# Designing a minibinder for an ABM domain-containing protein

The target is an ABM domain-containing protein from Alphaproteobacteria.

Target sequence: MYIAMNRFRVVPGFEEAFENQWKAREGRLAEMPGYIEFHMLKGPKAEDHTLYASHTVWETHAHFVAWTKSEQFRAAHARAGESKVQYLSGPHFEGFDVIIHEDRSGKRSASEAA

Starting binder: GAIEELLEAAEELLELMEEIAEIDGGFREAKSVFRLQYELFVEEYEEGAEDIEESKEQFQEWYEFFKGQMIRVLRRLARQ

The two are predicted to dock like this:
Amino acid sequence: MYIAMNRFRVVPGFEEAFENQWKAREGRLAEMPGYIEFHMLKGPKAEDHTLYASHTVWETHAHFVAWTKSEQFRAAHARAGESKVQYLSGPHFEGFDVIIHEDRSGKRSASEAA
Amino acid sequence: GAIEELLEAAEELLELMEEIAEIDGGFREAKSVFRLQYELFVEEYEEGAEDIEESKEQFQEWYEFFKGQMIRVLRRLARQ
């Protein structure tokens, strides 16, 4: 299991534009093999930015890599340079291998990279 | 070789995109997407991936795409 995260520091006044841009974006991830779930997270507000994070869960790292090479990824990012949202910094990408997973029943599994 | 020349050009583009992103914060998303593609391609190249020539062609398409986006943004900024 692999989790891809992006952190966005959105300039004050652009929060609605950021959220609307993401609300209008849909369906591309759900077409991909190994896609599990997605969350867009609104974090703390600081004086010079509001923090957001995207959190995407994949069955494997290879599924994430295949997504980045897909036509769906290209279509989803075709207008990246035309965004009206102003960022103080980011998006900052970070990828994580899940080493411990526990479900709502408390059932735990551990994965080991080979 | 051709891959190393493409990587050098990509690094130069990333530096220019970063300079533009300091002026136009909306361009930061474009830079971030291109950096991800660059880092993934470098990783494949360093690991000796069997399909590296196909990956090179795909990465070169990203390079040309974001170079075009950068030029459009620069033209927009010059009109202001």

All structures here are computed, so read every effect on binding as a prediction rather than a measurement.

## Helix 2 and the target's aromatic residues

Q: Judge the leucine 36 to lysine mutant against the template, the best binder so far: does predicted binding drop?

A: Yes, it drops sharply. Leu36, on the binder's helix 2, rests against target Phe93, whereas the mutant cannot be placed reliably on the target. A charged side chain probably suits this aromatic surface poorly.

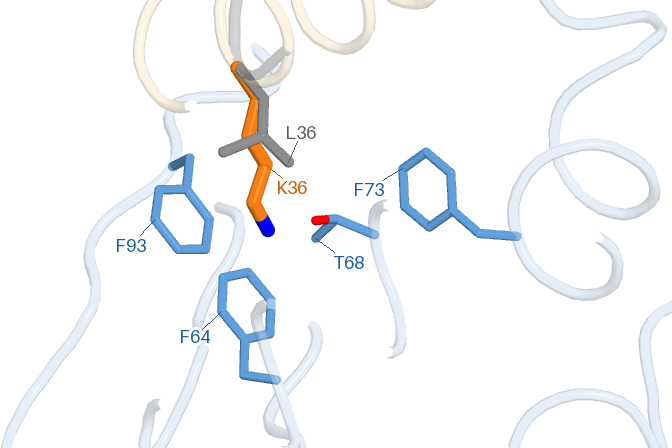
Leucine 36 to lysine, overlaid on the template's pose near target Phe64, Phe73 and Phe93, with the old side chain gray, the new one orange and target residues blue. Dashes in these pictures mark polar contacts in a single prediction; the text follows the consensus of the predictions, so the two can differ.

Q: Describe the change in predicted affinity from serine 32 to asparagine, leucine 36 to phenylalanine and glutamine 37 to glycine.

A: It falls steeply. In the template, Ser32 and Gln37 hydrogen-bond to the backbone at target Pro91 and Thr68, respectively, while Leu36 meets Phe93. The mutant's pose is uncertain. Glycine may loosen the helix, but no single mutation can be blamed.

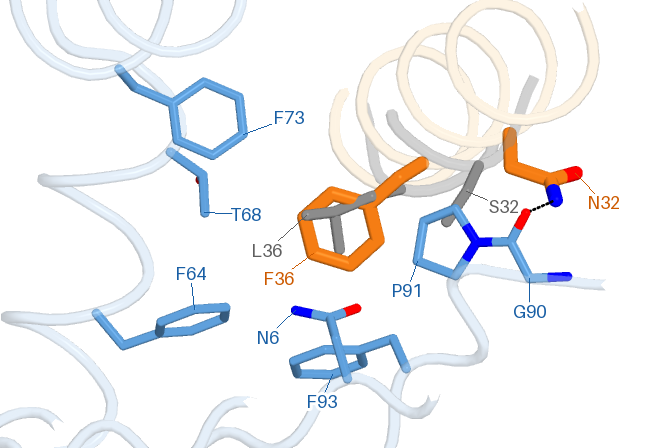
Serine 32 to asparagine and leucine 36 to phenylalanine, near target Pro91 and Phe93.

Q: Where does the mutant with valine 33 to leucine and glutamine 58 to glutamate land relative to the template?

A: Below it in predicted binding. On the binder, Leu33 touches target Phe73 and His77 as valine did, and position 58 on helix 3 still only grazes the target. Binder Glu29 loses its hydrogen bond to target Tyr87, which may reflect a small shift in the fit.

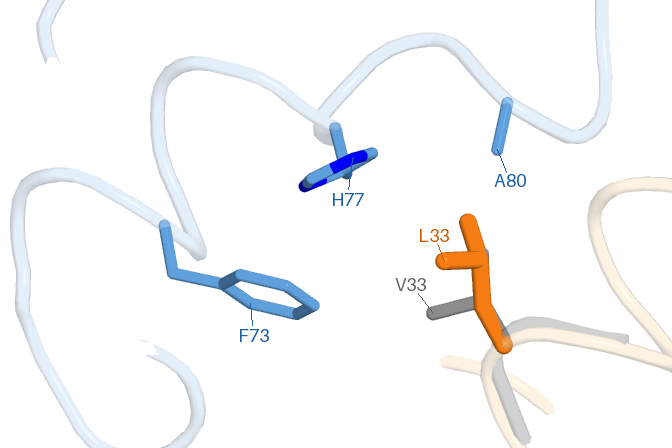
Valine 33 to leucine, beside target Phe73 and His77.

## The binder's acidic positions and their neighbours

Q: Does combining glutamate 29 to aspartate, leucine 40 to tyrosine and glutamate 61 to lysine bring stronger predicted binding?

A: No, it weakens greatly, and no dependable pose emerges. In the template, Glu29 hydrogen-bonds to target Gln21 and Tyr87, Leu40 lies against Thr68, and Glu61 forms a salt bridge with Arg74. Shorter reach, extra bulk and reversed charge could each contribute.

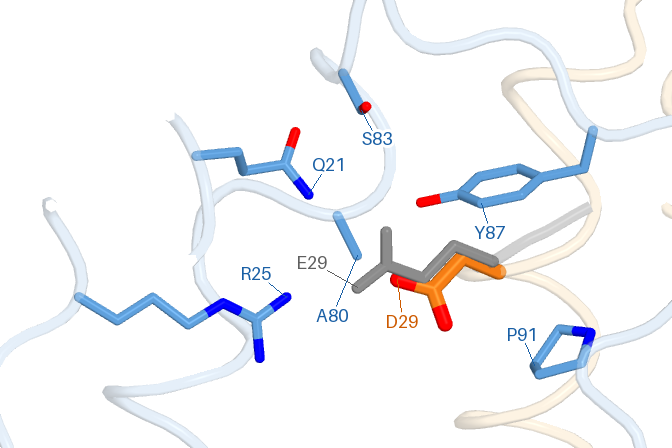
Glutamate 29 to aspartate, near target Gln21, Arg25 and Tyr87.

Q: Judge aspartate 24 to glutamate, leucine 36 to tyrosine, leucine 40 to isoleucine and glutamate 61 to arginine together: does predicted binding drop?

A: Yes, it drops, and the binder's placement is unclear. Its loop residue Asp24 only brushed target Gln86, so the other mutations seem likelier causes. They reshape the contacts with target Phe93 and Thr68 and put a positive charge where Arg74 had an acidic partner.

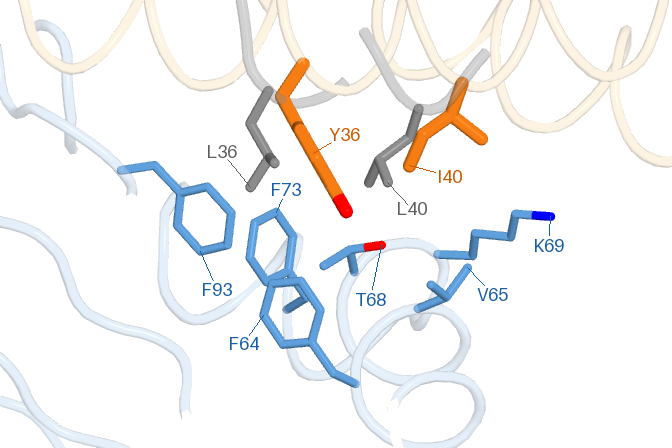
Leucine 36 to tyrosine and leucine 40 to isoleucine, near target Phe64, Thr68 and Phe93.

Q: How does predicted affinity change with glutamate 29 to lysine and alanine 30 to phenylalanine?

A: It falls, with no trustworthy pose to inspect. Lysine replaces the glutamate that bonded to target Gln21 and Tyr87, bringing positive charge near target Arg25. Phenylalanine may also be too large where binder Ala30 nestled against target Ala80.

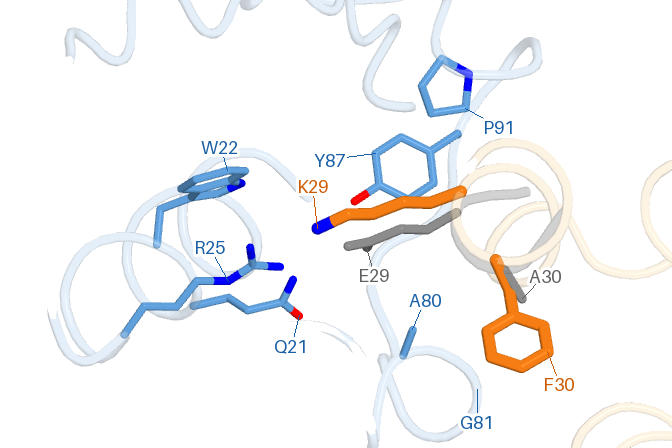
Glutamate 29 to lysine and alanine 30 to phenylalanine, near target Arg25, Ala80 and Tyr87.

Q: Where does glutamate 44 to proline leave predicted binding relative to the template?

A: Below it. Binder Glu44 forms a salt bridge with target Lys69, while proline makes no lasting contact. Losing the charge pair is a likely cause, and proline may also distort helix 2.

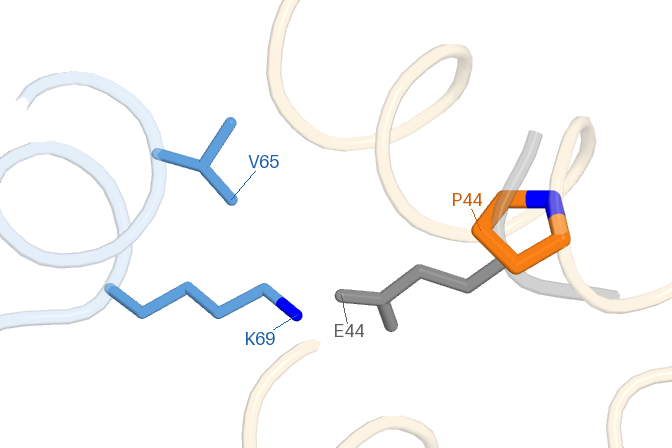
Glutamate 44 to proline, near target Val65 and Lys69.

## Along the face of helix 2

Q: Does glutamine 37 to leucine bring stronger predicted binding than the template's?

A: Yes, stronger binding is predicted. Binder position 37 gives up a hydrogen bond to the backbone of target Thr68 and settles against Phe73. Covering that ring with a nonpolar side chain appears to be worth more than the bond. This mutant becomes the template.

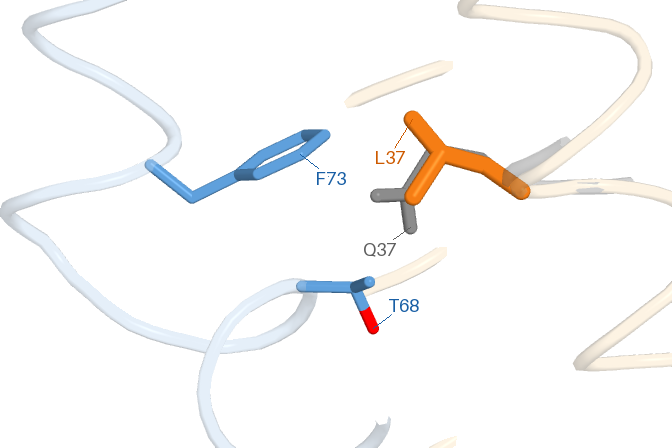
Glutamine 37 to leucine, beside target Thr68 and Phe73.

Q: Judge the leucine 36 to tryptophan mutant: does predicted binding drop?

A: Yes, it drops. Tryptophan keeps leucine's contact with target Phe93 and reaches Phe64 and Phe73, while binder Phe66 gains a contact with target Ala80. These additions do not explain the loss, though the large ring may fit awkwardly. Leu36 stays.

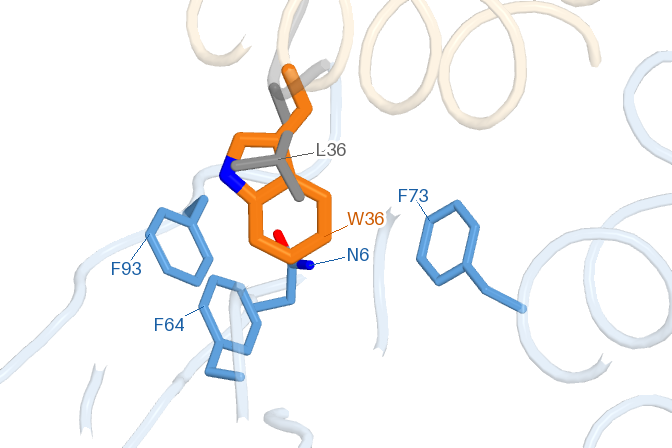
Leucine 36 to tryptophan, among target Phe64, Phe73 and Phe93.

Q: Describe the change in predicted affinity from arginine 28 to tyrosine with serine 32 to glycine.

A: It rises. Arginine's hydrogen bond to the backbone of target Tyr87 goes, but tyrosine lies along the loop from Tyr87 to Gly90, now including Leu88. Glycine gives up serine's bond to target Pro91 and hardly meets it. Binder Gly25 gains a backbone-to-backbone hydrogen bond with Tyr87, suggesting that the loop sits more snugly. Credit belongs to the pair, and both enter the template.

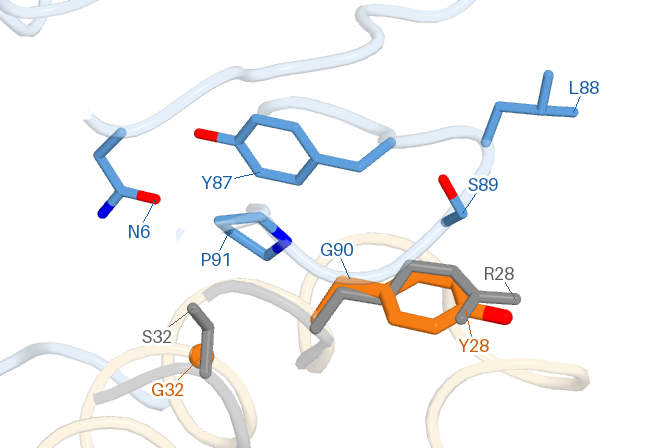
Arginine 28 to tyrosine and serine 32 to glycine, along the target loop from Tyr87 to Pro91.

Q: Where does the glutamate 44 to lysine mutant land relative to the template?

A: Far below it in predicted binding. The salt bridge with target Lys69 gives way to neighbouring positive charges, and binder Ser55 loses its hydrogen bond to the same lysine. Together with the proline result, this suggests that position 44 needs its negative charge.

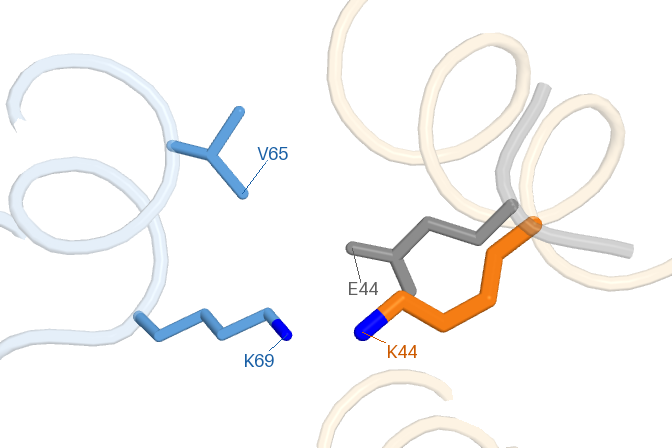
Glutamate 44 to lysine, near target Val65 and Lys69.

Q: Do tyrosine 28 to leucine, glutamate 29 to asparagine, leucine 40 to isoleucine and glutamate 43 to valine together strengthen predicted binding?

A: No, it weakens greatly. On the binder, Leu28 no longer reaches target Leu88 or Gly90, Asn29 lacks glutamate's hydrogen bonds, and Gly25 loses its bond to target Tyr87. Ile40 keeps target Thr68 but misses Phe64, which leucine touches in the current template. Position 43 had little contact to lose. The damage may be spread across several sites.

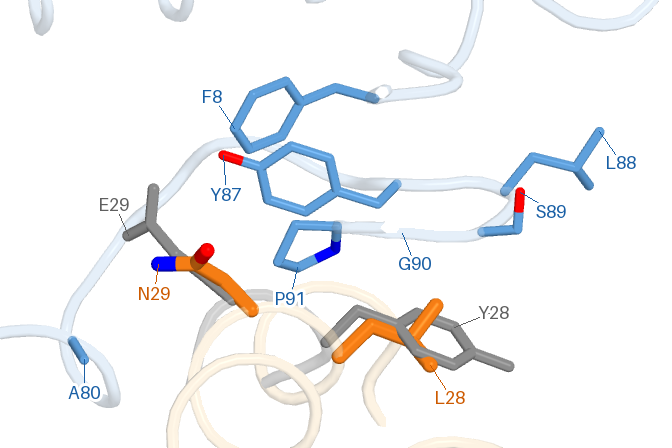
Tyrosine 28 to leucine and glutamate 29 to asparagine, near target Tyr87, Leu88, Gly90 and Pro91.

Q: Judge glutamate 29 to alanine, alanine 30 to threonine, leucine 37 to methionine and leucine 40 to phenylalanine together: does predicted binding drop?

A: Yes, steeply. Binder Ala29 cannot make glutamate's hydrogen bonds, while Thr30 trades contact with target Ala80 for a bond to the Gly81 backbone. Met37 still meets target Phe73, Phe40 additionally reaches Phe93, and Gly26 gains a bond to Gln86. However, binder Val33 and Leu36 lose target Phe73 and Phe64, respectively, hinting that the central fit is disturbed.

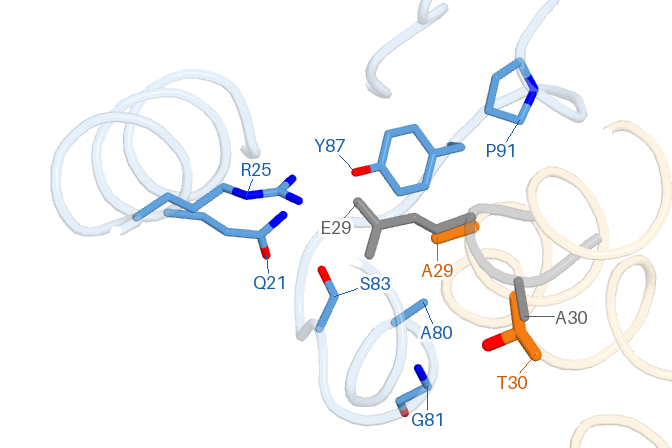
Glutamate 29 to alanine and alanine 30 to threonine, near target Ala80, Gly81 and Tyr87.

Q: What does glutamate 29 to leucine do to predicted affinity?

A: It holds about steady. The hydrogen bonds to target Gln21 and Tyr87 disappear, and leucine leans on Ala80 and Ser83 instead. Nonpolar contact apparently compensates, so glutamate is not essential at this binder position. The template is unchanged.

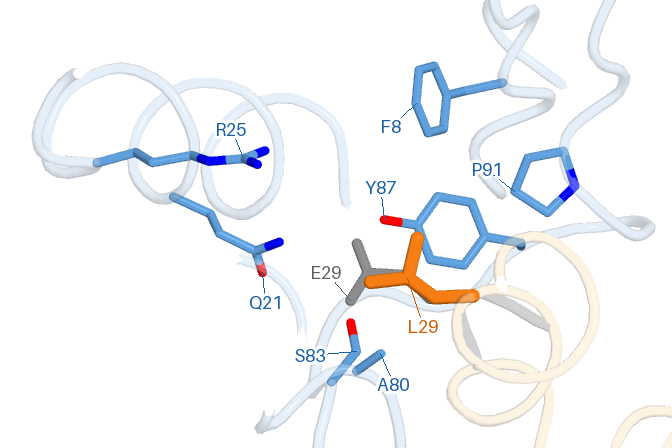
Glutamate 29 to leucine, near target Gln21, Ala80, Ser83 and Tyr87.

Q: Where does leucine 36 to asparagine put the binder relative to the template?

A: Far below it in predicted binding. In the current template, Leu36 touches target Phe64 and Phe93, and asparagine keeps only Phe93. A polar amide is probably a poor partner for these rings. Since tryptophan also fared worse, both size and nonpolar character seem to matter.

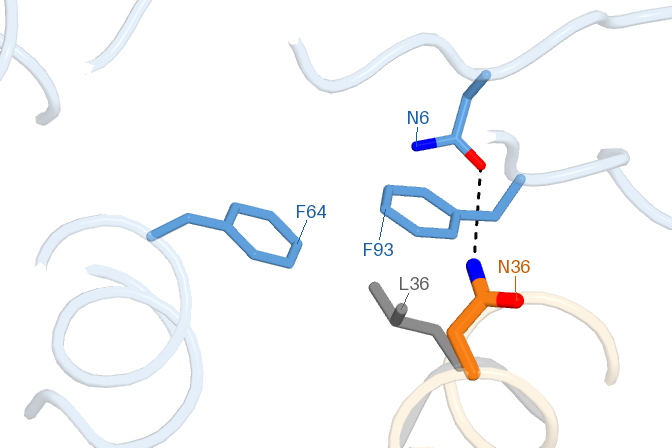
Leucine 36 to asparagine, beside target Phe64 and Phe93.

## Where helices 2 and 3 meet the target

Q: Does combining glutamate 29 to tyrosine, glutamine 58 to isoleucine and tryptophan 62 to glutamine bring stronger predicted binding?

A: Yes, stronger binding is expected. Binder Tyr29 gives up glutamate's bonds but fits among target Phe8, His77, Ala80 and Tyr87 and hydrogen-bonds to Arg25. Ile58 rests on target Lys69, which glutamine only skimmed. Gln62 exchanges tryptophan's contacts with target Phe73 and Arg74 for a bond to the Thr68 backbone. Binder Leu37 also gains target Thr68, and binder Phe65 gains Arg74 and His77. Tyrosine's blend of ring and hydroxyl plausibly helps, but its share is not isolated. All three mutations join the template.

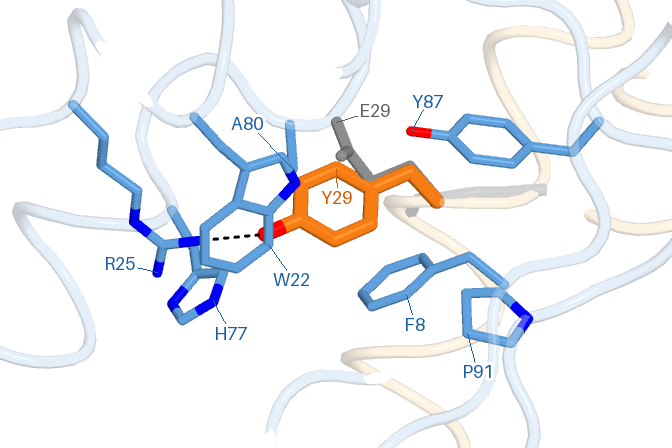
Glutamate 29 to tyrosine, among target Phe8, Arg25, His77, Ala80 and Tyr87.

Q: Judge leucine 40 to alanine, glutamate 61 to isoleucine, phenylalanine 65 to aspartate and phenylalanine 66 to methionine together: does predicted binding drop?

A: Yes, it drops sharply. Binder Ala40 loses leucine's hold on target Phe64 and Thr68. The salt bridge with target Arg74 passes from position 61 to Asp65, with Ile61 simply lying against the arginine. Phe65's contacts with target His77 and Ala78 go, as does Phe66's faint contact with His77. Lost nonpolar contact is a plausible cause.

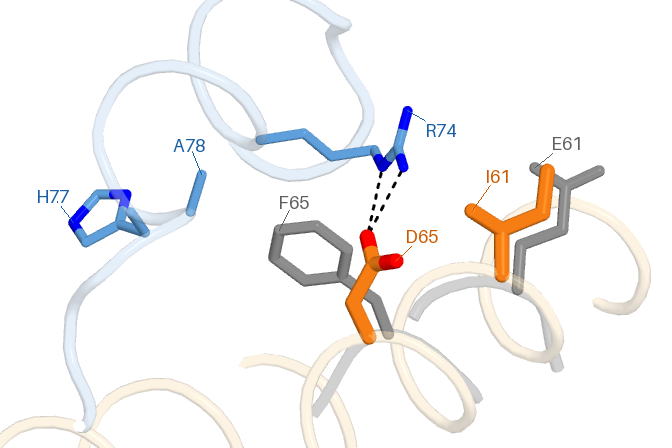
Glutamate 61 to isoleucine and phenylalanine 65 to aspartate, near target Arg74, His77 and Ala78.

Q: Describe the change in predicted affinity from valine 33 to isoleucine, glutamate 61 to glutamine, phenylalanine 65 to aspartate and arginine 79 to alanine.

A: It rises. Binder Ile33 keeps valine's contacts with target Phe73 and His77, perhaps filling the space better. Asp65 again takes over the salt bridge with target Arg74, and Gln61 lies alongside the arginine. Binder position 79 has no stable contact before or after. The gain cannot be assigned to one mutation, but Asp65 is evidently tolerated here, which points to its earlier companions as the cause of that loss. All four are kept.

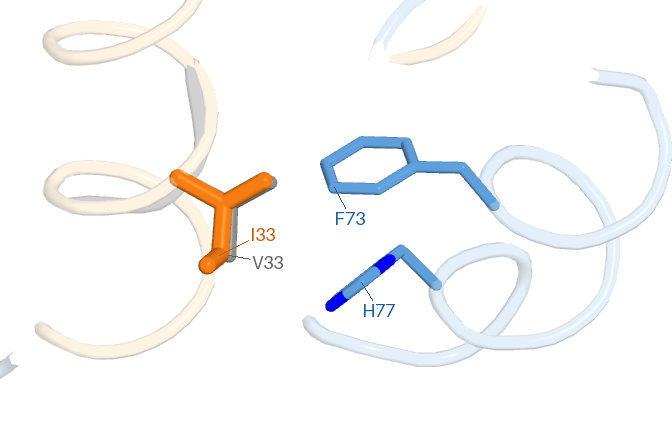
Valine 33 to isoleucine, beside target Phe73 and His77.

## The whole interface

This last mutant is the best design overall. It has a confidently modelled interface and is predicted to bind far better than the starting binder.

Final binder: GAIEELLEAAEELLELMEEIAEIDGGFYYAKGIFRLLYELFVEEYEEGAEDIEESKEIFQQQYEDFKGQMIRVLRRLAAQ

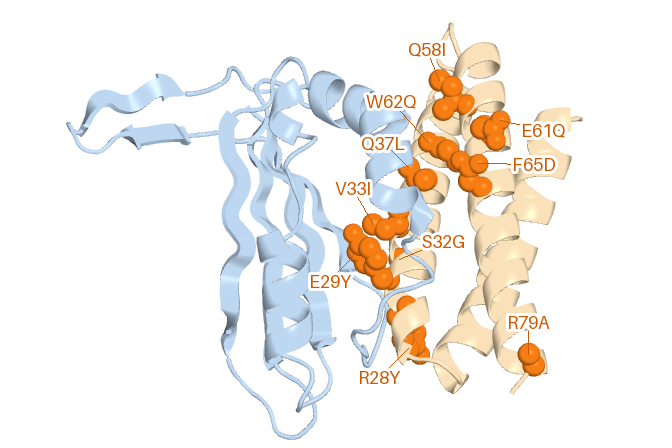
The final complex, with the target pale blue, the binder pale orange and the side chains that differ from the start as orange spheres.

The predictions favor a nonpolar centre on binder helix 2, with Ile33, Leu36, Leu37 and Leu40 covering target Phe64, Thr68, Phe73, His77 and Phe93. Single mutations give the clearest support to leucine at 36 and 37. Every mutant replacing Leu40 fared worse, though always with other mutations present.

Toward the start of that helix, they favor Tyr28 along the target's Tyr87 to Gly90 loop, paired with Gly32, and Tyr29 between target Phe8, Arg25, His77 and Tyr87. Binder Ala30 stays small beside target Ala80.

The target's positive residues are best met by acids: binder Glu44 for Lys69, and an acid on helix 3 for Arg74, finally Asp65. Binder Ile58 also rests on Lys69, while Gln62 and Gln69 hydrogen-bond to the target's backbone.

The predictions argue against charged, polar or oversized side chains at binder position 36, against proline or lysine at 44 and, less firmly, against positive charge at 61. Extra contacts alone do not ensure better predicted binding.